# Mutating a minibinder against 3-isopropylmalate dehydratase small subunit 1

The target is 3-isopropylmalate dehydratase small subunit 1 from Pseudomonadota.

Target sequence: MSRLWLFEETINTDVLAPGFYMKSPLAELSQHCLEAVRPEFASKVKKGDVLLAGDNMGVGSSREQAAEVLKFLGISCIIAKSFAGIFYRNAINLGLPAFLLPKDIQLPKEFVDGSSVVFDFENSILFLEGSGIQINLEPLPAFLQELINDGGLVPHLEKRFEEK

Starting minibinder sequence: GNTITFSVPEEEVDSGEAKELTVEDDDGNEYVVLYFPGNSENELLVFLFDKDSPLVADADYTSELEDGRYYVTITDPVFDPSQ

In silico complex, binder last:
Amino acid sequence: MSRLWLFEETINTDVLAPGFYMKSPLAELSQHCLEAVRPEFASKVKKGDVLLAGDNMGVGSSREQAAEVLKFLGISCIIAKSFAGIFYRNAINLGLPAFLLPKDIQLPKEFVDGSSVVFDFENSILFLEGSGIQINLEPLPAFLQELINDGGLVPHLEKRFEEK
Amino acid sequence: GNTITFSVPEEEVDSGEAKELTVEDDDGNEYVVLYFPGNSENELLVFLFDKDSPLVADADYTSELEDGRYYVTITDPVFDPSQ
């Protein structure tokens, strides 16, 4: 059972991975993930949870730790109206699924913060559990889907070198 | 500092297939770039890795579309496989 973490705010990289903790071990840094806007996130997030954000998800610096902390905490999927390009690349590099909401679709009102959801990566669907309500996300292009399925760019490249 | 710059025509950016280039930084170190359409209209998605091993380079980059070409600047690529 997965929880939806819904954010209306623009989430920048300093909110995801605070600069004060950037030299700390990843486990310590992750305890401060999103604390400026959702103090309970790091202590309550569970493996498999889904994060839904608005525009410009991950805007700010290029710090890979902003995506890395979400993966470390067990976020299974990030969904946003748009992503900052470097953050998106970093998520894909780490094998963390990142999907766009369709531009012409309003989020059904039944999807609220704390909703119980099921994410279907293969079909790019987010289901609201216990109902017939779902969101059809913009599918990832095949190459990006392959990177995610391999677990990120490094595992993907390891396969490439094994085939030689 | 170590900088990689390159440009590609807009028509060579293909949503069906990532494209590859071999590039050099200011010190002559070689890298492979994969580029792909970004999820914003005027941006590329850029991956940077070593030519001869599965090491991903940690690097910041900008991409801008101007006059039918994408111009990419990558700064300070570092092969740091864990940190």

All structures and effects on binding described here are computed predictions, not laboratory measurements.

## N39E/Y61E

The first design, N39E/Y61E, is predicted to bind more weakly than its parent, the starting minibinder. In a binder loop, Asn39 rests against the target's Tyr88 and Leu100; glutamate leaves Tyr88 and hydrogen-bonds to the backbone of target Phe83. On the binder's fifth strand, Glu61 trades the tyrosine's packing against target Arg89 for a salt bridge. The new polar bonds may not repay the cost of burying charges and losing that packing. The parent stays.

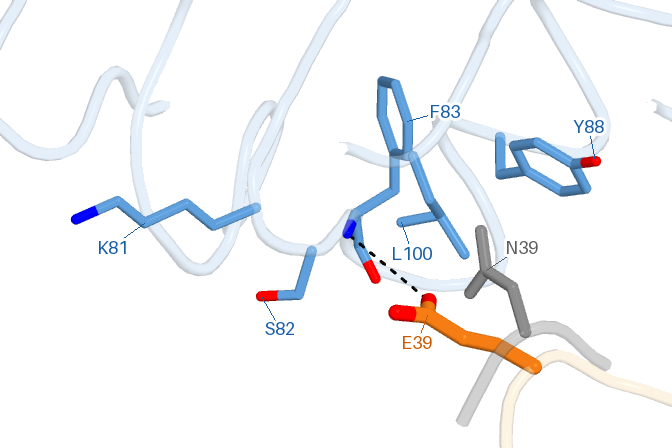
N39E near target Phe83, Tyr88 and Leu100, with the old side chain gray, the new one orange and target residues blue. The close-ups each come from a single predicted structure, whose polar contacts are dashed; the description keeps to bonds found in a majority of the models.

## L45A/D50E/P54S/V56P

L45A/D50E/P54S/V56P is expected to reduce affinity sharply. The binder can no longer be placed reliably, so only the old contacts offer clues. Its Leu45, on the fourth strand, lies against target Tyr88, Arg89 and Leu144, while loop residues Pro54 and Val56 cover the helical surface from target Leu153 to Phe161. Asp50 has no lasting contact. Disturbing both nonpolar patches at once is a plausible cause, and the parent is kept.

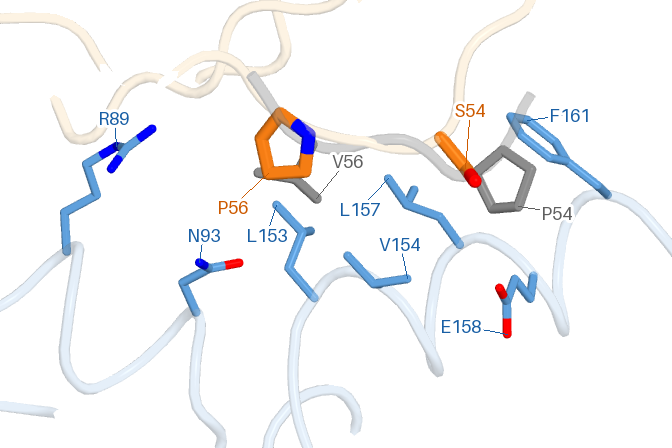
P54S and V56P, with target Leu153, Val154, Leu157, Glu158 and Phe161.

## N39F/F49I/P54M/D60N

Predicted affinity is much lower for N39F/F49I/P54M/D60N. Binder Phe39 reaches target Phe83 and Gly85 but leaves Leu100. On the fourth strand, Ile49 keeps target Leu157 but loses the phenylalanine's contact with Arg160. Met54 meets the same residues as the proline, and position 60 remains peripheral. Elsewhere, the backbone hydrogen bond from binder Val46 to target Arg89 disappears, suggesting that the binder sits differently. None of the mutations is retained.

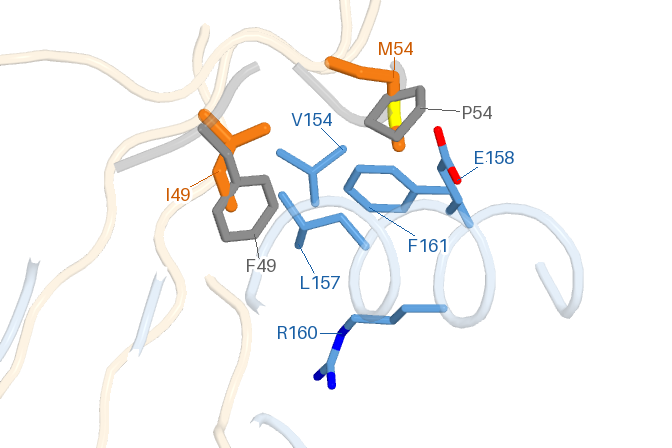
P54M and F49I beside target Leu157, Glu158, Arg160 and Phe161.

## N39L/L45Q/A59T/Y61T

N39L/L45Q/A59T/Y61T is predicted to impair binding severely. Binder Leu39 exchanges target Leu100 for Phe83. The polar Gln45 hydrogen-bonds to the backbone of target Gly85 but gives up Arg89 and Leu144. Binder Thr59 and Thr61 only graze Arg89, which loses its hydrogen bonds to the backbone at binder positions 46 and 59. This broad retreat from the arginine probably explains the result, and the parent stands.

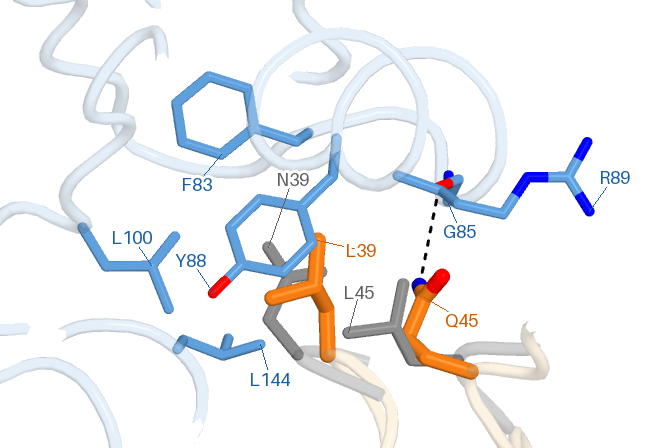
L45Q and N39L among target Phe83, Gly85, Tyr88, Arg89 and Leu144.

## G16D/E24T/F36M/D58N

G16D/E24T/F36M/D58N is expected to enhance affinity. Binder Asp58 sat near the like-charged target Glu64, and the neutral asparagine hydrogen-bonds to it instead. Loop residue Asp16 gains a backbone-to-backbone hydrogen bond with target Phe143. On the third strand, Met36 preserves the phenylalanine's contacts with target Pro141, Phe143 and Leu144, while position 24 stays off the interface. Relieved repulsion and the new backbone bond could both contribute. This design becomes the parent.

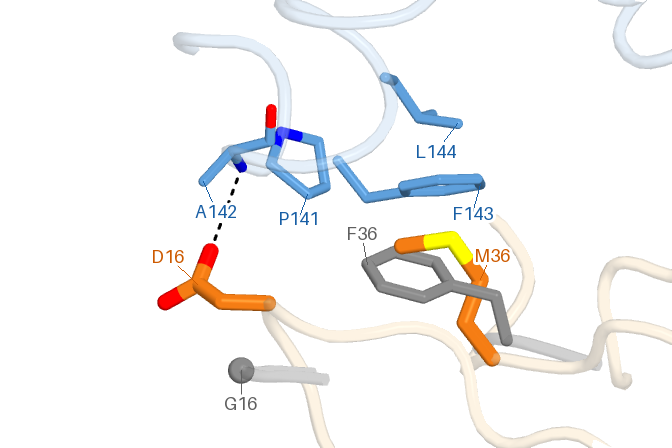
F36M and G16D next to target Pro141, Ala142, Phe143 and Leu144.

## S15A/N39I/L55K/E64T

With S15A/N39I/L55K/E64T, the binder is predicted to bind more tightly. Its Ile39 keeps target Tyr88 and Leu100 and adds Phe83, placing a compact hydrocarbon on a nonpolar patch. Ala15 merely brushes target Pro141, as the serine did, and binder positions 55 and 64 make no persistent contact. N39I is the likeliest contributor, although it is not tested alone. All four mutations pass into the new parent.

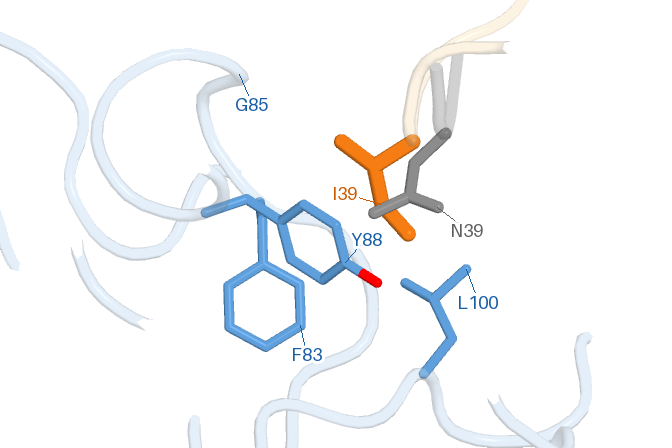
N39I with target Phe83, Gly85, Tyr88 and Leu100.

## F49Y/T62V

F49Y/T62V leaves predicted affinity essentially unchanged. Binder Tyr49 stays on target Leu157 and swaps Arg160 for Phe161, apparently an even trade for a ring that differs only by a hydroxyl. Binder position 62 is out of contact either way. The parent remains.

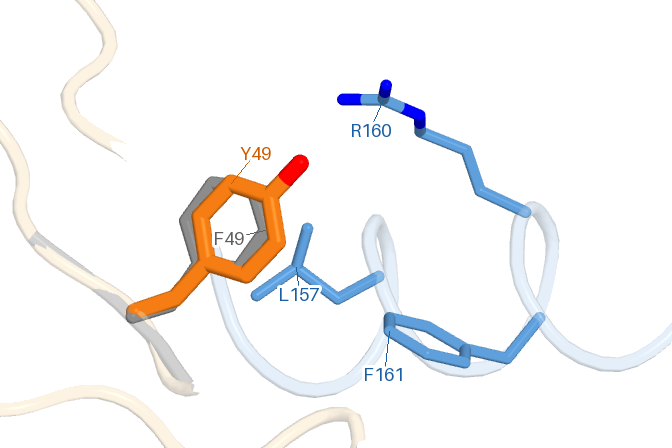
F49Y alongside target Leu157, Arg160 and Phe161.

## A15Y/E20I/K51E/D52E

A15Y/E20I/K51E/D52E is predicted to destabilize the complex greatly. Glu20, on the binder's second strand, forms a salt bridge with target Arg160 that isoleucine cannot replace. The other mutations lie at the rim: Tyr15 skims target Pro141, Glu51 skims Phe161, and Glu52 drifts out of contact. The lost salt bridge is a reasonable suspect, but binder Val46 also loses its bond to target Arg89, and binder Pro54 leaves Phe161. The design is set aside.

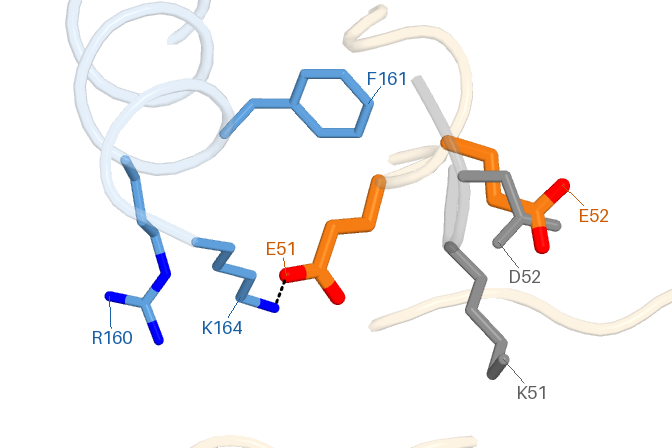
K51E and D52E near target Arg160, Phe161 and Lys164.

## I39E/S53Y

For I39E/S53Y, predicted affinity is far lower. Binder Glu39 again bonds to the backbone of target Phe83 and abandons Tyr88. Position 53 hardly reaches target Phe161 with either side chain, and binder Asn58 loses its hydrogen bond to target Glu64. Both designs containing Glu39 fall behind, which suggests that a carboxylate suits this patch poorly. The parent keeps Ile39.

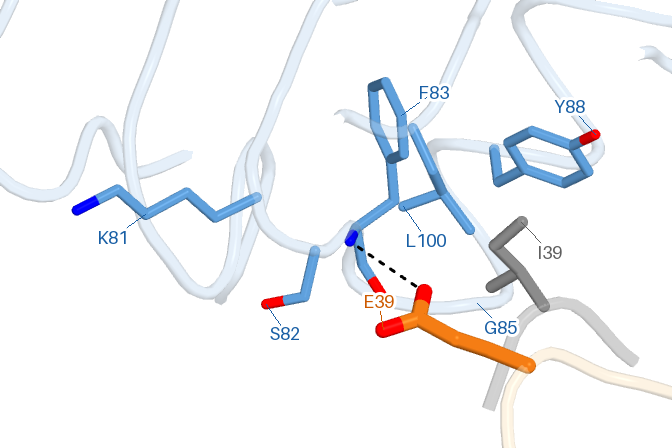
I39E amid target Ser82, Phe83, Tyr88 and Leu100.

## V32Q/L45M

V32Q/L45M is predicted to bind about as tightly as the parent. Binder Met45 reproduces the leucine's contacts with target Tyr88, Arg89 and Leu144, so another sizeable nonpolar side chain seems acceptable here. Gln32 gives up only a glancing contact with target Arg160. Neither mutation is adopted.

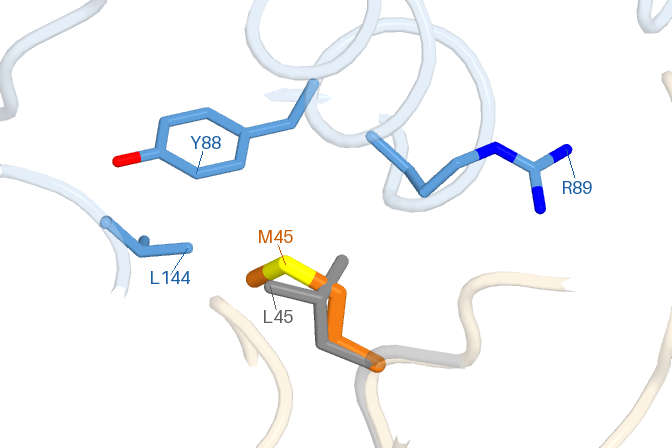
L45M with target Tyr88, Arg89 and Leu144.

## I39T/V46I

I39T/V46I is expected to have little effect on affinity. Binder Thr39, branched close to the backbone like isoleucine, holds target Tyr88 and Leu100 but misses Phe83, so that extra contact appears dispensable. Ile46 keeps the hydrogen bond to target Arg89, which uses the binder's backbone rather than its side chain. The parent is unchanged.

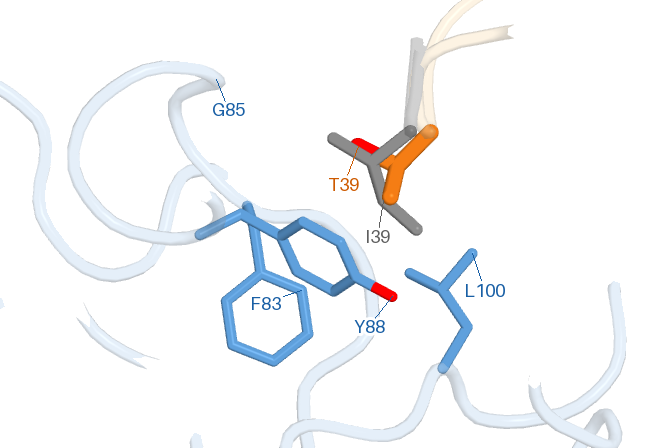
I39T beside target Phe83, Gly85, Tyr88 and Leu100.

## F47V/D60N

F47V/D60N is predicted to bind much more weakly. Phe47, on the binder's fourth strand, nestles among target Arg89, Ile92, Asn93, Leu144, Leu147 and Leu153. The smaller valine reaches only Arg89 and Leu153. Since binder Asn60 preserves the aspartate's hydrogen bond to target Ser62, an underfilled hydrophobic pocket is the more likely cause. The parent is retained.

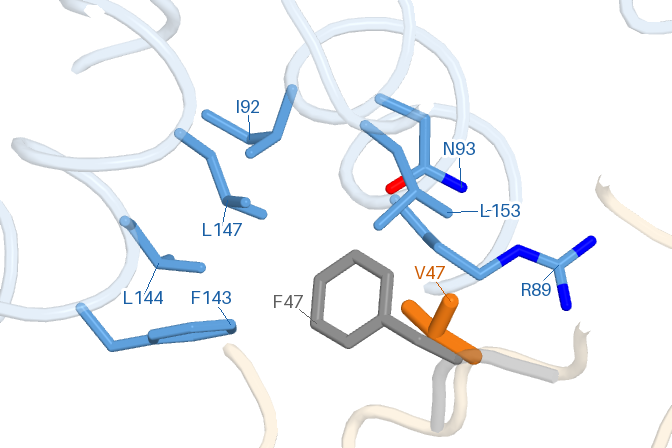
F47V surrounded by target Arg89, Ile92, Asn93, Leu144, Leu147 and Leu153.

## L34I/I39Y/L45E/D80S

L34I/I39Y/L45E/D80S is expected to reduce affinity substantially. Binder Glu45 touches only target Tyr88, and the neighboring Val46 loses its bond to Arg89. Tyr39 hydrogen-bonds to the backbone of target Phe83 but leaves Tyr88. Ile34 maintains contact with target Phe143, and Ser80 removes a negative charge near target Glu64. Any benefit there is outweighed, perhaps by putting a charge in the leucine's nonpolar site. These mutations are dropped.

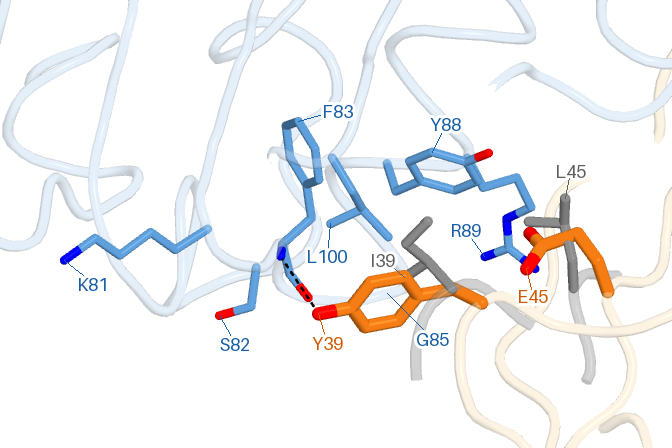
I39Y and L45E with target Phe83, Gly85, Tyr88, Arg89 and Leu100.

## A18M/I39F/P54I/D80R

Predicted affinity is markedly lower with A18M/I39F/P54I/D80R. Binder Met18 and Ile54 keep their predecessors' partners, Phe39 adds target Gly85, and Arg80 turns repulsion from target Glu64 into a salt bridge. These local contacts do not explain the loss. However, binder Leu45, Phe47 and Phe49 lose target Leu144, Leu147 and Arg160, respectively, so bulkier side chains at the edges may be displacing the central strand. The parent stays.

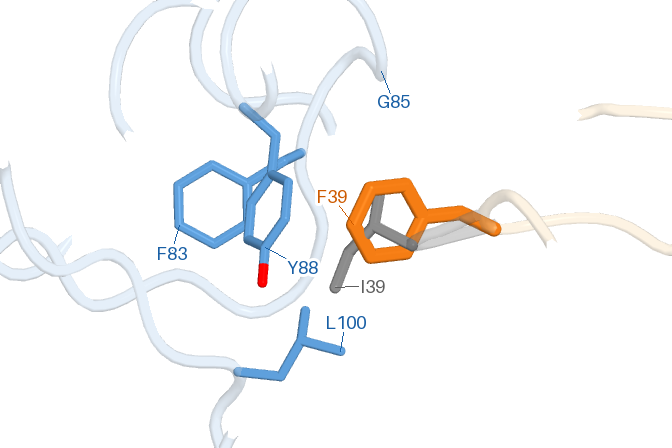
I39F next to target Phe83, Gly85, Tyr88 and Leu100.

## P37K/F49Y

P37K/F49Y is predicted to improve binding. Binder Tyr49 again contacts target Leu157 and Phe161, while Lys37 has no stable partner. Because F49Y made no difference alongside T62V, the gain may depend on P37K. Replacing proline could let the third strand settle differently: the adjacent Met36 gains contact with target Phe143, and binder Asp16 adds a backbone hydrogen bond to target Ala142. Both mutations are kept.

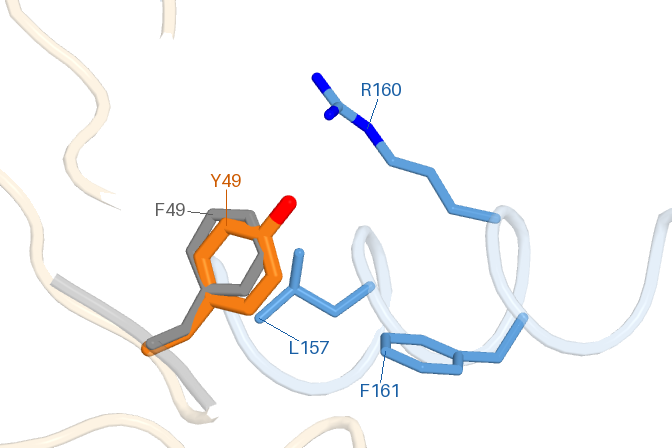
F49Y with target Leu157, Arg160 and Phe161.

## The resulting binder

The best design overall carries S15A/G16D/E24T/F36M/P37K/N39I/F49Y/L55K/D58N/E64T. It is predicted to bind far more tightly than the starting minibinder, with a confidently modelled interface.

Final sequence: GNTITFSVPEEEVDADEAKELTVTDDDGNEYVVLYMKGISENELLVFLYDKDSPKVANADYTSTLEDGRYYVTITDPVFDPSQ

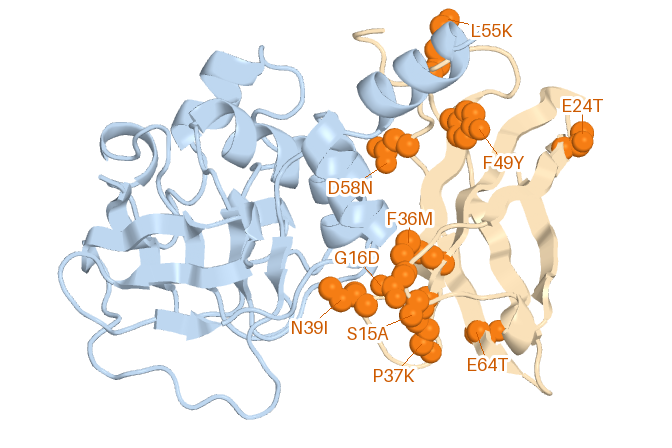
The whole final complex, with the target pale blue, the binder pale orange and side chains that differ from the start as orange spheres.

## What this target wants from a binder

The predictions favor a nonpolar fourth strand at the center of the binder's interface. Position 47 suits a large ring that fills the pocket around target Ile92, Leu147 and Leu153. Position 45 accepts leucine or methionine, and position 49 phenylalanine or tyrosine. Target Arg89 is best held by backbone hydrogen bonds from binder positions 46 and 59, with binder Tyr61 alongside.

Around this core, the models favor isoleucine or threonine at binder position 39, against target Tyr88. Binder Pro54 and Val56 cover the target's Leu153–Phe161 surface, and binder Ala18, Leu34 and Met36 gather around target Phe143. Polar features worth keeping are binder Glu20 opposite target Arg160, the backbone bonds of binder Asp16, and a neutral residue at binder position 58, near target Glu64.

The predictions argue against shrinking binder Phe47, placing small or polar residues at 45, putting glutamate, leucine or an aromatic ring at 39, and replacing Pro54, although each was tried only with other mutations. A new hydrogen bond or salt bridge is not expected to pay off when it comes at the expense of the central packing.